# Designing a minibinder against an HxlR-family regulator

The target is an HxlR-family transcriptional regulator from Actinomycetes, possibly just one domain of it.

Target sequence: MLARLGERWATLLVASLADGPRHHGDLRREHPQLTQKMLTQTLRGLERDGFVDRCVETTVVPARVRYSLTGLGRQLLSLQRTVYDWAEAHVDAIRSARQDFDTRVLRGERPSVIELNRVHRG

The site is mostly helical. It runs from Asp49 and Phe51, past Leu72, Leu79 and Val83, to Trp86, with Arg4, Glu7 and Arg8 on one flank. The binder is a three-helix protein of 68 residues.

Starting design: SPDDEEDDRELMRAVLEMLSAFLAARSREERLEVLDEFERRLRGMPGSEPVERAISIVEAMKKEVRAQ

The predicted pose of the binder on its target:
């Protein structure tokens, strides 16, 4: 079993539920690279672990399965966003800070904390 | 800066390792232990806004685990 691959699919599906509940078929269409088995196994794992609620809608025919984030699931999403959004939102700032650092090292200078904060906002 | 890039990778690595351990845990108590260890790891990192936010999220995660 590729445990780290399964963690990546779990992270992906948690993000897919950020804007509200989704049906199994919708998640399938959004992520065609996941086999039906992998999607089902990952969602069952997220449900078992308390990140996701699963609801079977029996008021429609055929019955449909809907998934939504629990309170714990929303905290996991927030943690993912803290890491990934920070890195993504500052890609150009990180790239620029690298270039500036490399130039200053060649000239014997060091970047200040103020400049690093300013670059982060870029 | 190579140091900033390494700090970002270290935070991401810590999050992924915590998630792996959290998913492997078999009880509420084990889950809380994983979160406690993760918080200690975060508090050992250089201070930054993402690290402080992660600490706040971990405290909220512990509350959610206790409520389940």
């Amino acid at each position: 079993m590729l445990a780290r691959l399964g963690e990546r699919w779990a992270t992906l599906l948690v993000a897919s539920l950020a804007d509200g509940p989704r049906h199994h078929g919708d998640l399938r269409r959004e992520h065609p690279q996941l086999t039906q088995k992998m999607l089902t196994q990952t969602l069952r794992g997220l449900e078992r672990d308390g990140f996701v609620d699963r609801c079977v809608e029996t008021t429609v025919v055929p019955a449909r399965v809907r998934y939504s984030l629990t309170g714990l699931g929303r905290q996991l999403l927030s943690l993912q966003r803290t890491v990934y959004d920070w890195a993504e939102a500052h890609v150009d700032a990180i790239r620029s800070a690298r270039q500036d650092f490399d130039t200053r090292v060649l000239r014997g200078e060091r970047p200040s904390v103020i400049e690093l904060n300013r670059v982060h906002r870029g | 800066s190579p140091d900033d890039e390494e700090d970002d990778r270290e935070l991401m690595r810590a999050v992924l390792e915590m998630l792996s351990a959290f998913l492997a845990a078999r009880s509420r108590e084990e889950r809380l232990e994983v979160l406690d260890e993760f918080e200690r790891r975060l508090r050992g990192m250089p201070g930054s806004e993402p690290v402080e936010r992660a600490i706040s999220i971990v405290e909220a995660m512990k509350k959610e685990v206790r409520a389940q």

All structures and effects here come from computation, and none has been measured. Each mutant is built on the running best and compared with it, and mutated residues are always the binder's.

## The Phe51 patch and the third helix

The first mutant has glutamine in place of Glu5, phenylalanine in place of Leu23 and glycine in place of Val65. Leu23 rests on the target's Asp49 and Phe51, Val65 grazes Leu72, and Glu5 has no stable partner. The modelled interface deteriorates sharply, and no reliable binding pose emerges. The ring may crowd the site or glycine may loosen the helix, but their effects cannot be separated.

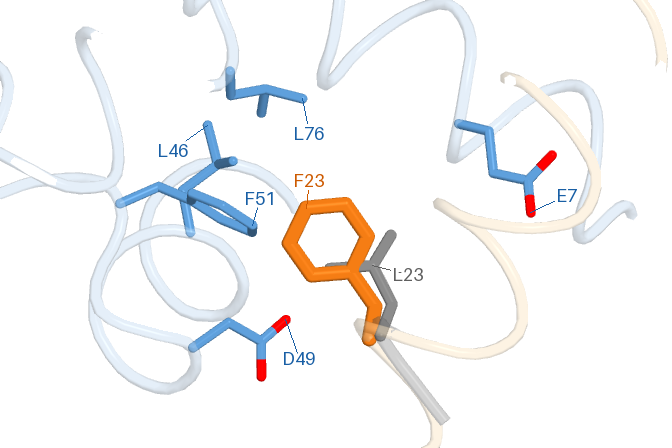
Phenylalanine in place of Leu23, overlaid on the earlier pose near Asp49, Phe51 and Leu76, with the old side chain gray, the new one orange and target residues blue. Dashes in these pictures mark polar contacts in a single prediction; a bond that most other predictions lack is treated as absent in the text.

Next comes tyrosine in place of Phe22, which lies against the target's Phe51 and Leu72. This mutant ranks far worse and cannot be placed with confidence. The only addition is a hydroxyl, which this greasy patch probably cannot accommodate or satisfy with a hydrogen bond.

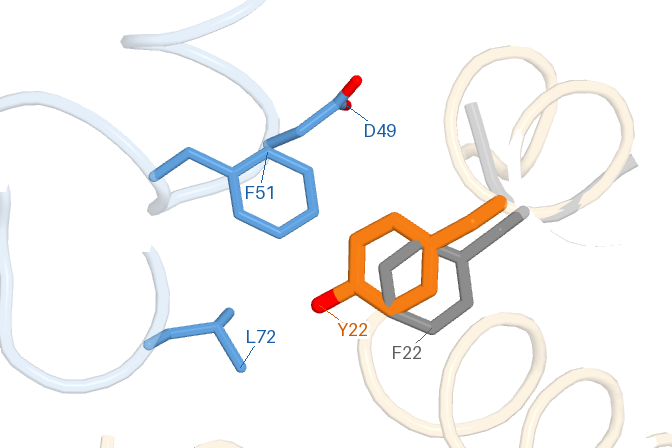
Tyrosine in place of Phe22, with the target's Asp49, Phe51 and Leu72.

Leucine in place of Phe22 alters the same contact, alongside leucine in place of Pro2 and glutamate in place of Asp4, neither of which steadily touches the target. The mutant scores far below the running best, again without a dependable pose. Short, branched leucine may fit the patch poorly, though it is not tested alone.

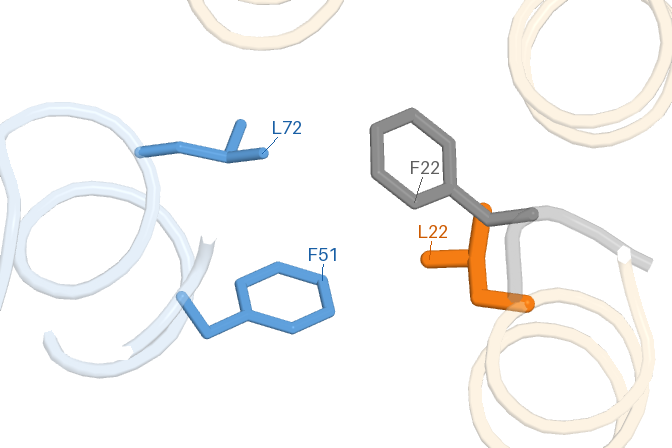
Leucine in place of Phe22, beside the target's Phe51 and Leu72.

Another mutant combines aspartate in place of Ser1, serine in place of Asp4 and glutamate in place of Arg53. Only Arg53 has a steady contact, with the target's Thr82. Predicted affinity decreases greatly, and the pose becomes uncertain. Shortening that side chain and reversing its charge is a plausible but unproven cause.

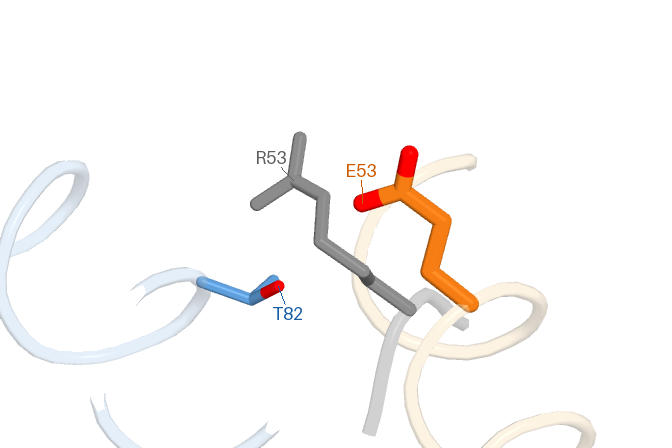
Glutamate in place of Arg53, next to the target's Thr82.

## The first helix, from Trp86 inward

With the starting design still the running best, we try phenylalanine in place of Asp8, which sits against the target's Trp86. The modelled interface improves, and the mutation is carried forward. The binder shifts, and its new ring packs on both Trp86 and Ala87. This nonpolar surface likely prefers a ring to a carboxylate, which is costly to pull out of water.

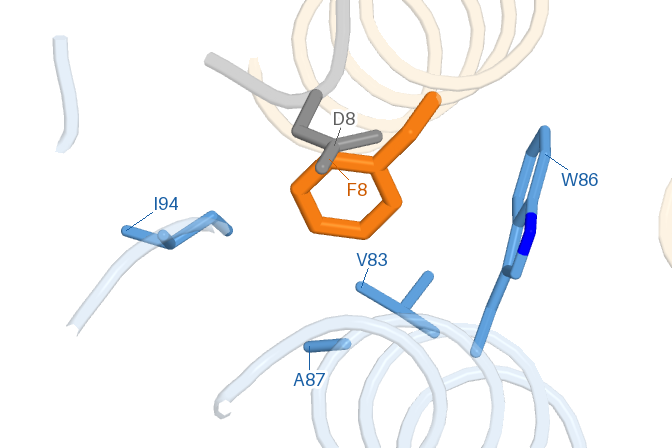
Phenylalanine in place of Asp8, among the target's Val83, Trp86, Ala87 and Ile94.

Now take lysine in place of Asp4, proline in place of Glu17 and lysine in place of Glu64. Asp4 brushes the target's Trp86 and His90, Glu17 has no regular partner, and Glu64 lies on Gly71 and Leu72. The mutant underperforms badly in silico and yields no trustworthy pose. Proline breaks backbone hydrogen bonding in mid-helix, making it a suspect, but either charge reversal could contribute.

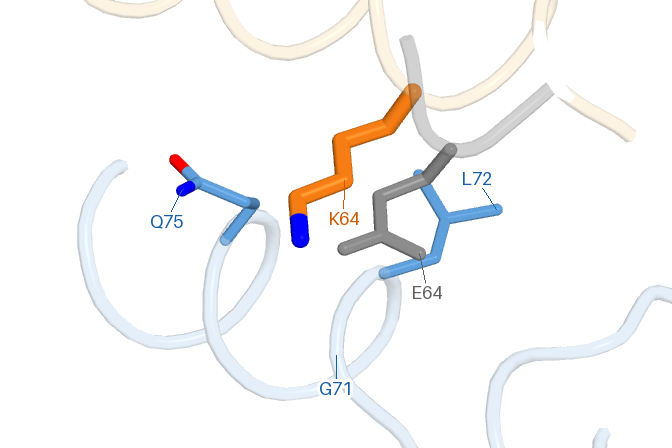
Lysine in place of Glu64, near the target's Gly71, Leu72 and Gln75.

Glutamate in place of Met12 changes a residue that, since the shift, has no steady target contact. The mutant ranks about level and is not kept. The glutamate packs on the target's Val83, apparently to little benefit.

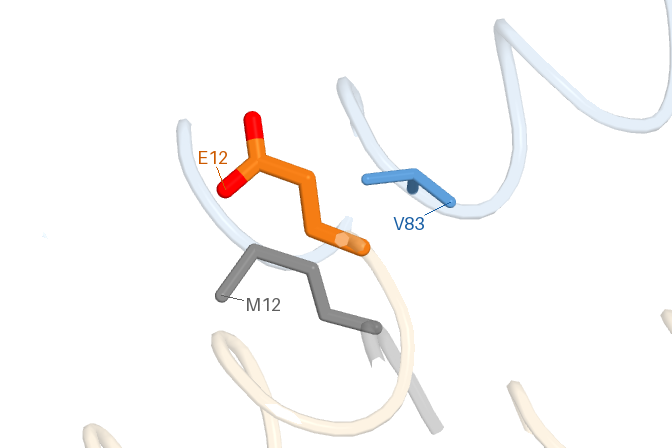
Glutamate in place of Met12, with the target's Val83.

Glutamate in place of Met12 returns, joined by glutamate in place of Asp4 and methionine in place of Phe22. At this stage Asp4 skims the target's Trp86 and His90, and Phe22 contacts Leu72. Predicted affinity increases, so all three mutations enter the running best. The pose moves again: Met22 reaches the target's Phe51, Glu12 and Leu11 meet Val83, and Leu19 gains Glu7 and Phe51. Glu4 remains peripheral. Since Glu12 alone is neutral, flexible methionine may be letting the helix settle where tyrosine and leucine do not, though its effect is not isolated.

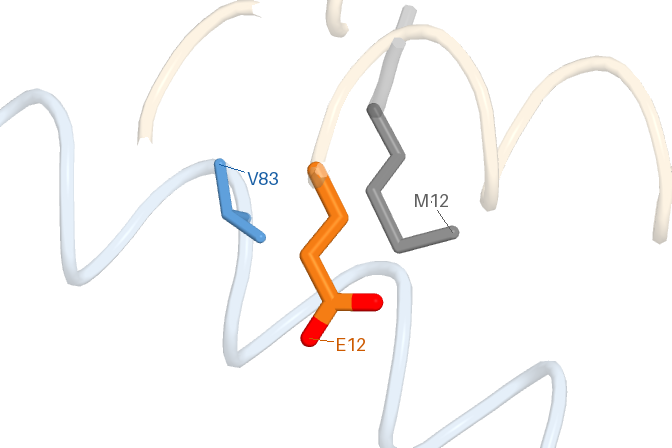
Glutamate in place of Met12 in the triple mutant, beside the target's Val83.

The following mutant carries arginine in place of Glu4, aspartate in place of Glu5 and tyrosine in place of Leu16. The old contacts are all faint: Glu4 with the target's Trp86 and His90, Glu5 with Ile94, and Leu16 with Glu7 and Arg8. The modelled interface holds steady, and the running best stays. The arginine packs on His90, the tyrosine packs on Glu7 and Thr11, and the aspartate has no partner. Added contact evidently need not bring a predicted gain.

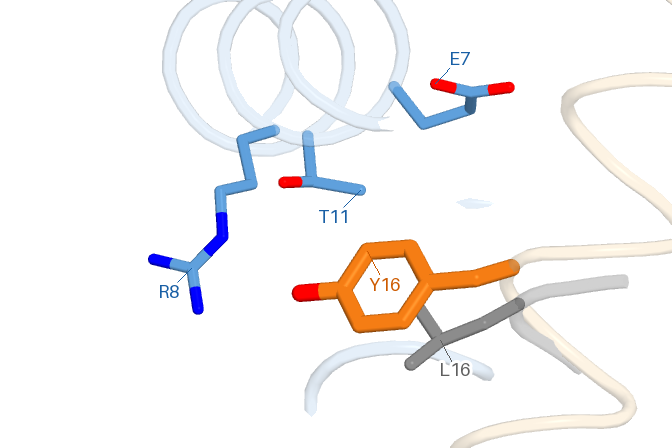
Tyrosine in place of Leu16, with the target's Glu7, Arg8 and Thr11.

## Asp49, Val83 and the charged flank

Consider glutamate in place of Arg13, leucine in place of Met18 and histidine in place of Leu23. Arg13 has no stable contact, Met18 grazes the target's Leu76 and Leu79, and Leu23 uses its backbone to hydrogen-bond with Arg48 and Asp49. The mutant outperforms the running best in silico and replaces it.

Glu13 forms a salt bridge with the target's Arg4, His23 adds side-chain hydrogen bonds to Arg48 and Asp49, and Leu18 only skims Leu79. Elsewhere, the binder's Glu12 pairs with Arg8, Leu16 packs on Arg4, and Arg31 trades its salt bridge with Asp49 for a hydrogen bond to that residue's backbone. Better polar matching probably explains the gain, though no one mutation can claim it.

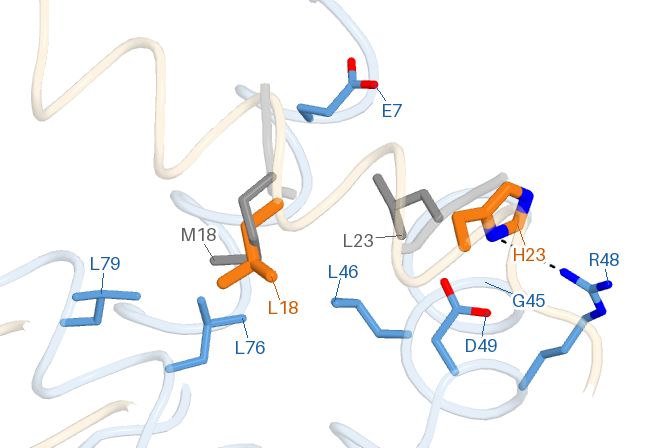
Histidine in place of Leu23 and leucine in place of Met18, with target residues including Arg48, Asp49, Leu76 and Leu79.

Asparagine in place of Leu11 puts a polar group where the binder packs on the target's Val83. Predicted affinity is essentially unchanged, and leucine is retained. Asparagine hardly reaches Val83, which suggests that this contact carries little weight.

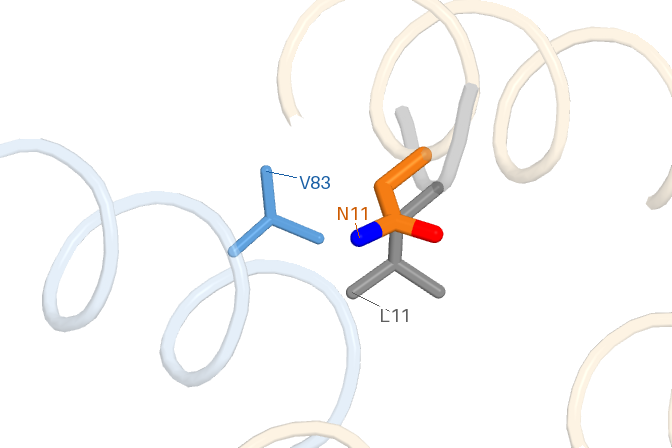
Asparagine in place of Leu11, near the target's Val83.

Phenylalanine in place of Leu11 is then combined with phenylalanine in place of His23 and glutamine in place of Glu64. The old residues contact, respectively, the target's Val83, Arg48 and Asp49, and Gly71 and Leu72. This mutant ranks worse. Phe11 spreads across Thr82, Val83 and Trp86, Phe23 nestles among Glu7, Ala10, Leu46, Phe51 and Leu76, and Gln64 bonds to the Leu72 backbone. However, the histidine's hydrogen bonds vanish, as do the salt bridges to the target's Arg4 and Arg8. The extra packing, even with Arg31 regaining its salt bridge, seems not to repay those losses.

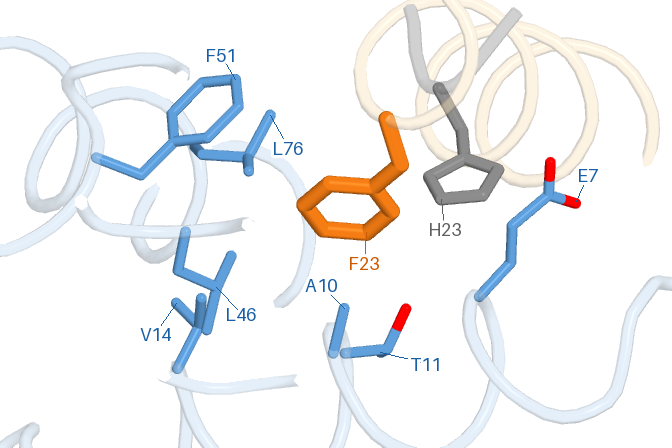
Phenylalanine in place of His23, with the old binder overlaid on the new pose near the target's Glu7, Leu46, Phe51 and Leu76.

Alanine in place of Ser20 removes a hydroxyl from a residue lying against the target's Glu7. The mutant scores on a par with the running best and is set aside. Alanine keeps that contact, so the hydroxyl appears dispensable.

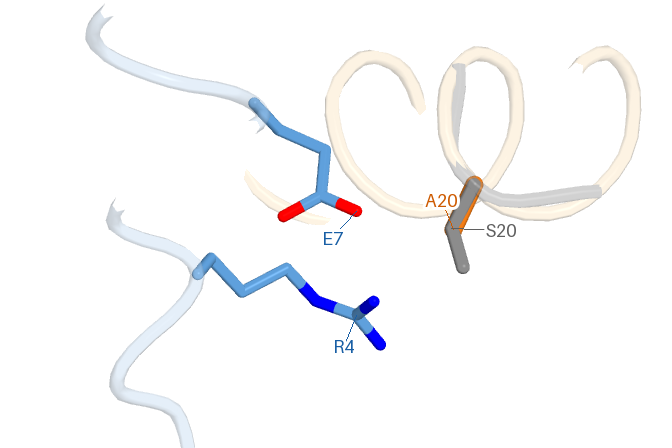
Alanine in place of Ser20, with the target's Arg4 and Glu7.

## The Leu79 face and its borders

Here the mutations are threonine in place of Asp7, isoleucine in place of Val15 and glycine in place of Ala60. Asp7 has no steady partner, Val15 packs on the target's Leu79, and Ala60 on Gln75. The mutant ranks better and becomes the running best. Ile15 spans Leu79 and Val83, Thr7 meets Trp86, and Gly60 nearly lets go of Gln75. The binder's Phe8 moves from Trp86 to Tyr84, to which Glu12 now hydrogen-bonds. Fuller coverage of the nonpolar face is a reasonable explanation for the combined gain.

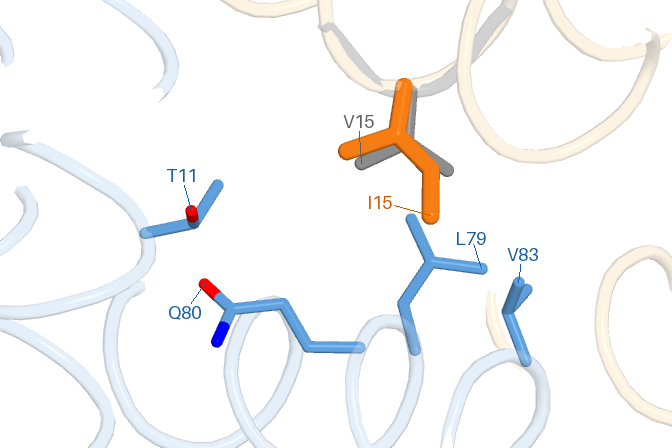
Isoleucine in place of Val15, among the target's Thr11, Leu79, Gln80 and Val83.

Valine in place of Met61 shortens a side chain that reaches the target's Leu72, Gln75 and Leu76. The ranking barely moves, and methionine stays. Valine touches only Gln75, and the binder's Met22 loses Phe51, while Glu64 gains a hydrogen bond to the Leu72 backbone. The contacts do not fully explain this tolerance.

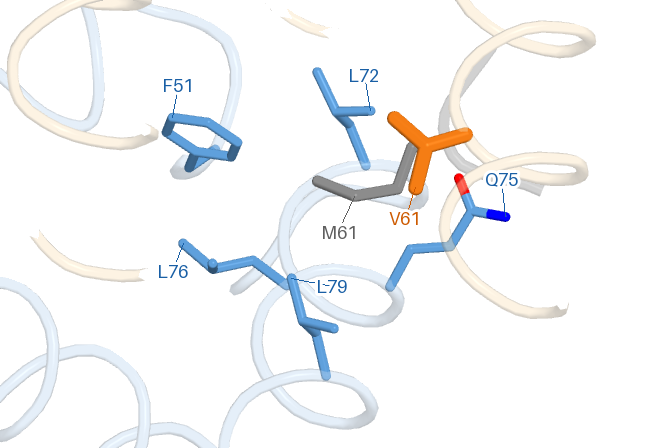
Valine in place of Met61, with target residues including Leu72, Gln75 and Leu76.

At the binder's ends we try valine in place of Glu4, isoleucine in place of Glu5 and valine in place of Gln68. Glu4 lies on the target's Trp86 and His90, Glu5 on Val91, and Gln68 brushes Leu72. The mutant performs about equally in silico and is not adopted. Val4 keeps the same partners, Ile5 moves to Ala97, and Val68 makes no lasting contact. These edges are probably too exposed to reward greasier side chains.

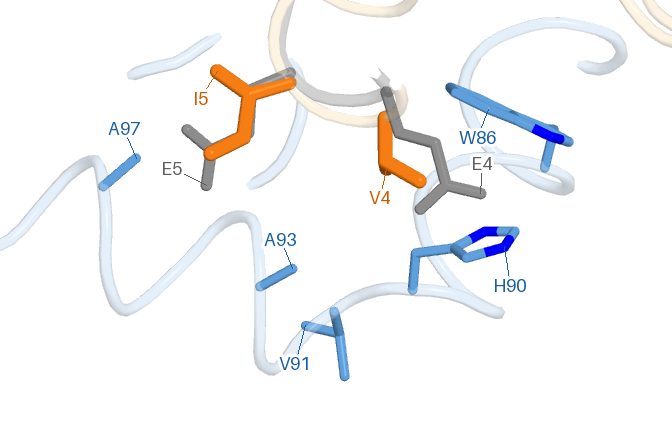
Valine in place of Glu4 and isoleucine in place of Glu5, near the target's Trp86, His90, Val91 and Ala97.

Lysine in place of Leu16 adds a charge where leucine lies across the target's Arg4, Glu7 and Arg8. Predicted affinity decreases, and the mutation is dropped. Lysine still touches Glu7 but sits close to Arg4, and the binder's Glu12 loses its bonds to Arg8 and Tyr84. Repulsion is the likely cause, consistent with uncharged tyrosine being tolerated here.

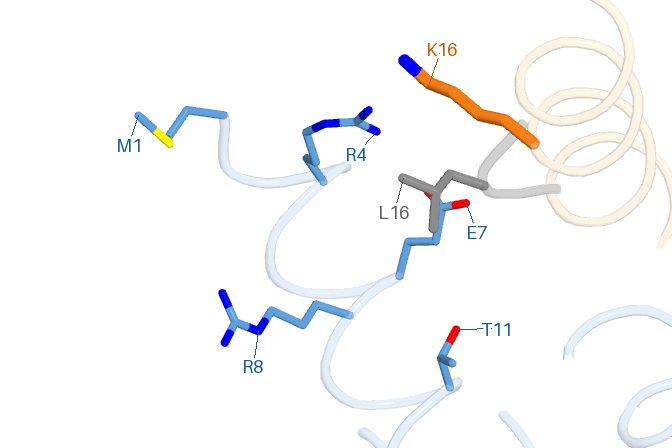
Lysine in place of Leu16, with target residues including Arg4, Glu7 and Arg8.

## What the target wants

The best design overall is the mutant that introduces Thr7, Ile15 and Gly60. It also inherits Glu4, Phe8, Glu12, Glu13, Leu18, Met22 and His23. It ranks far better than the start, with a confidently predicted interface.

Final design: SPDEEETFRELEEAILELLSAMHAARSREERLEVLDEFERRLRGMPGSEPVERAISIVEGMKKEVRAQ

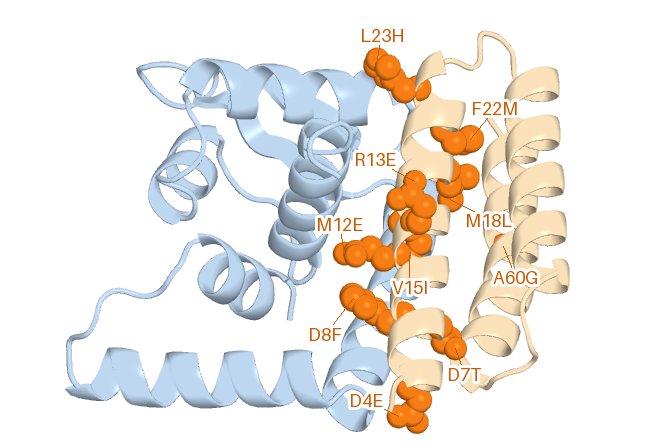
The whole final complex, with the target pale blue, the binder pale orange and side chains that differ from the start as orange spheres.

The predictions favor a nonpolar stripe along the binder's first helix. Phe8, the only gain traced to a single mutation, covers the target's Val83, Tyr84, Ala87 and Ile94. Ile15 spans Leu79 and Val83, and Leu19 and flexible Met22 meet Phe51. On the third helix, Arg53 rests on the target's Thr82, Ile57 on Leu79, and Glu64 on Gly71 and Leu72. Mutants altering Arg53 or Glu64 all rank worse, though always with other changes present.

Around that stripe, the predictions favor matched polar groups: binder glutamates at 12, 13 and 17 facing the target's Arg8 and Arg4, an uncharged residue at 16, and histidine at 23 for Arg48 and Asp49. Binder positions 4, 5, 11, 20 and 61 accept some substitutions with little predicted effect.

The clearest things to avoid are tyrosine at 22 and lysine at 16. On the weaker evidence of combined mutations, the predictions also disfavor leucine at 22, phenylalanine at 23 and proline in the middle of the first helix.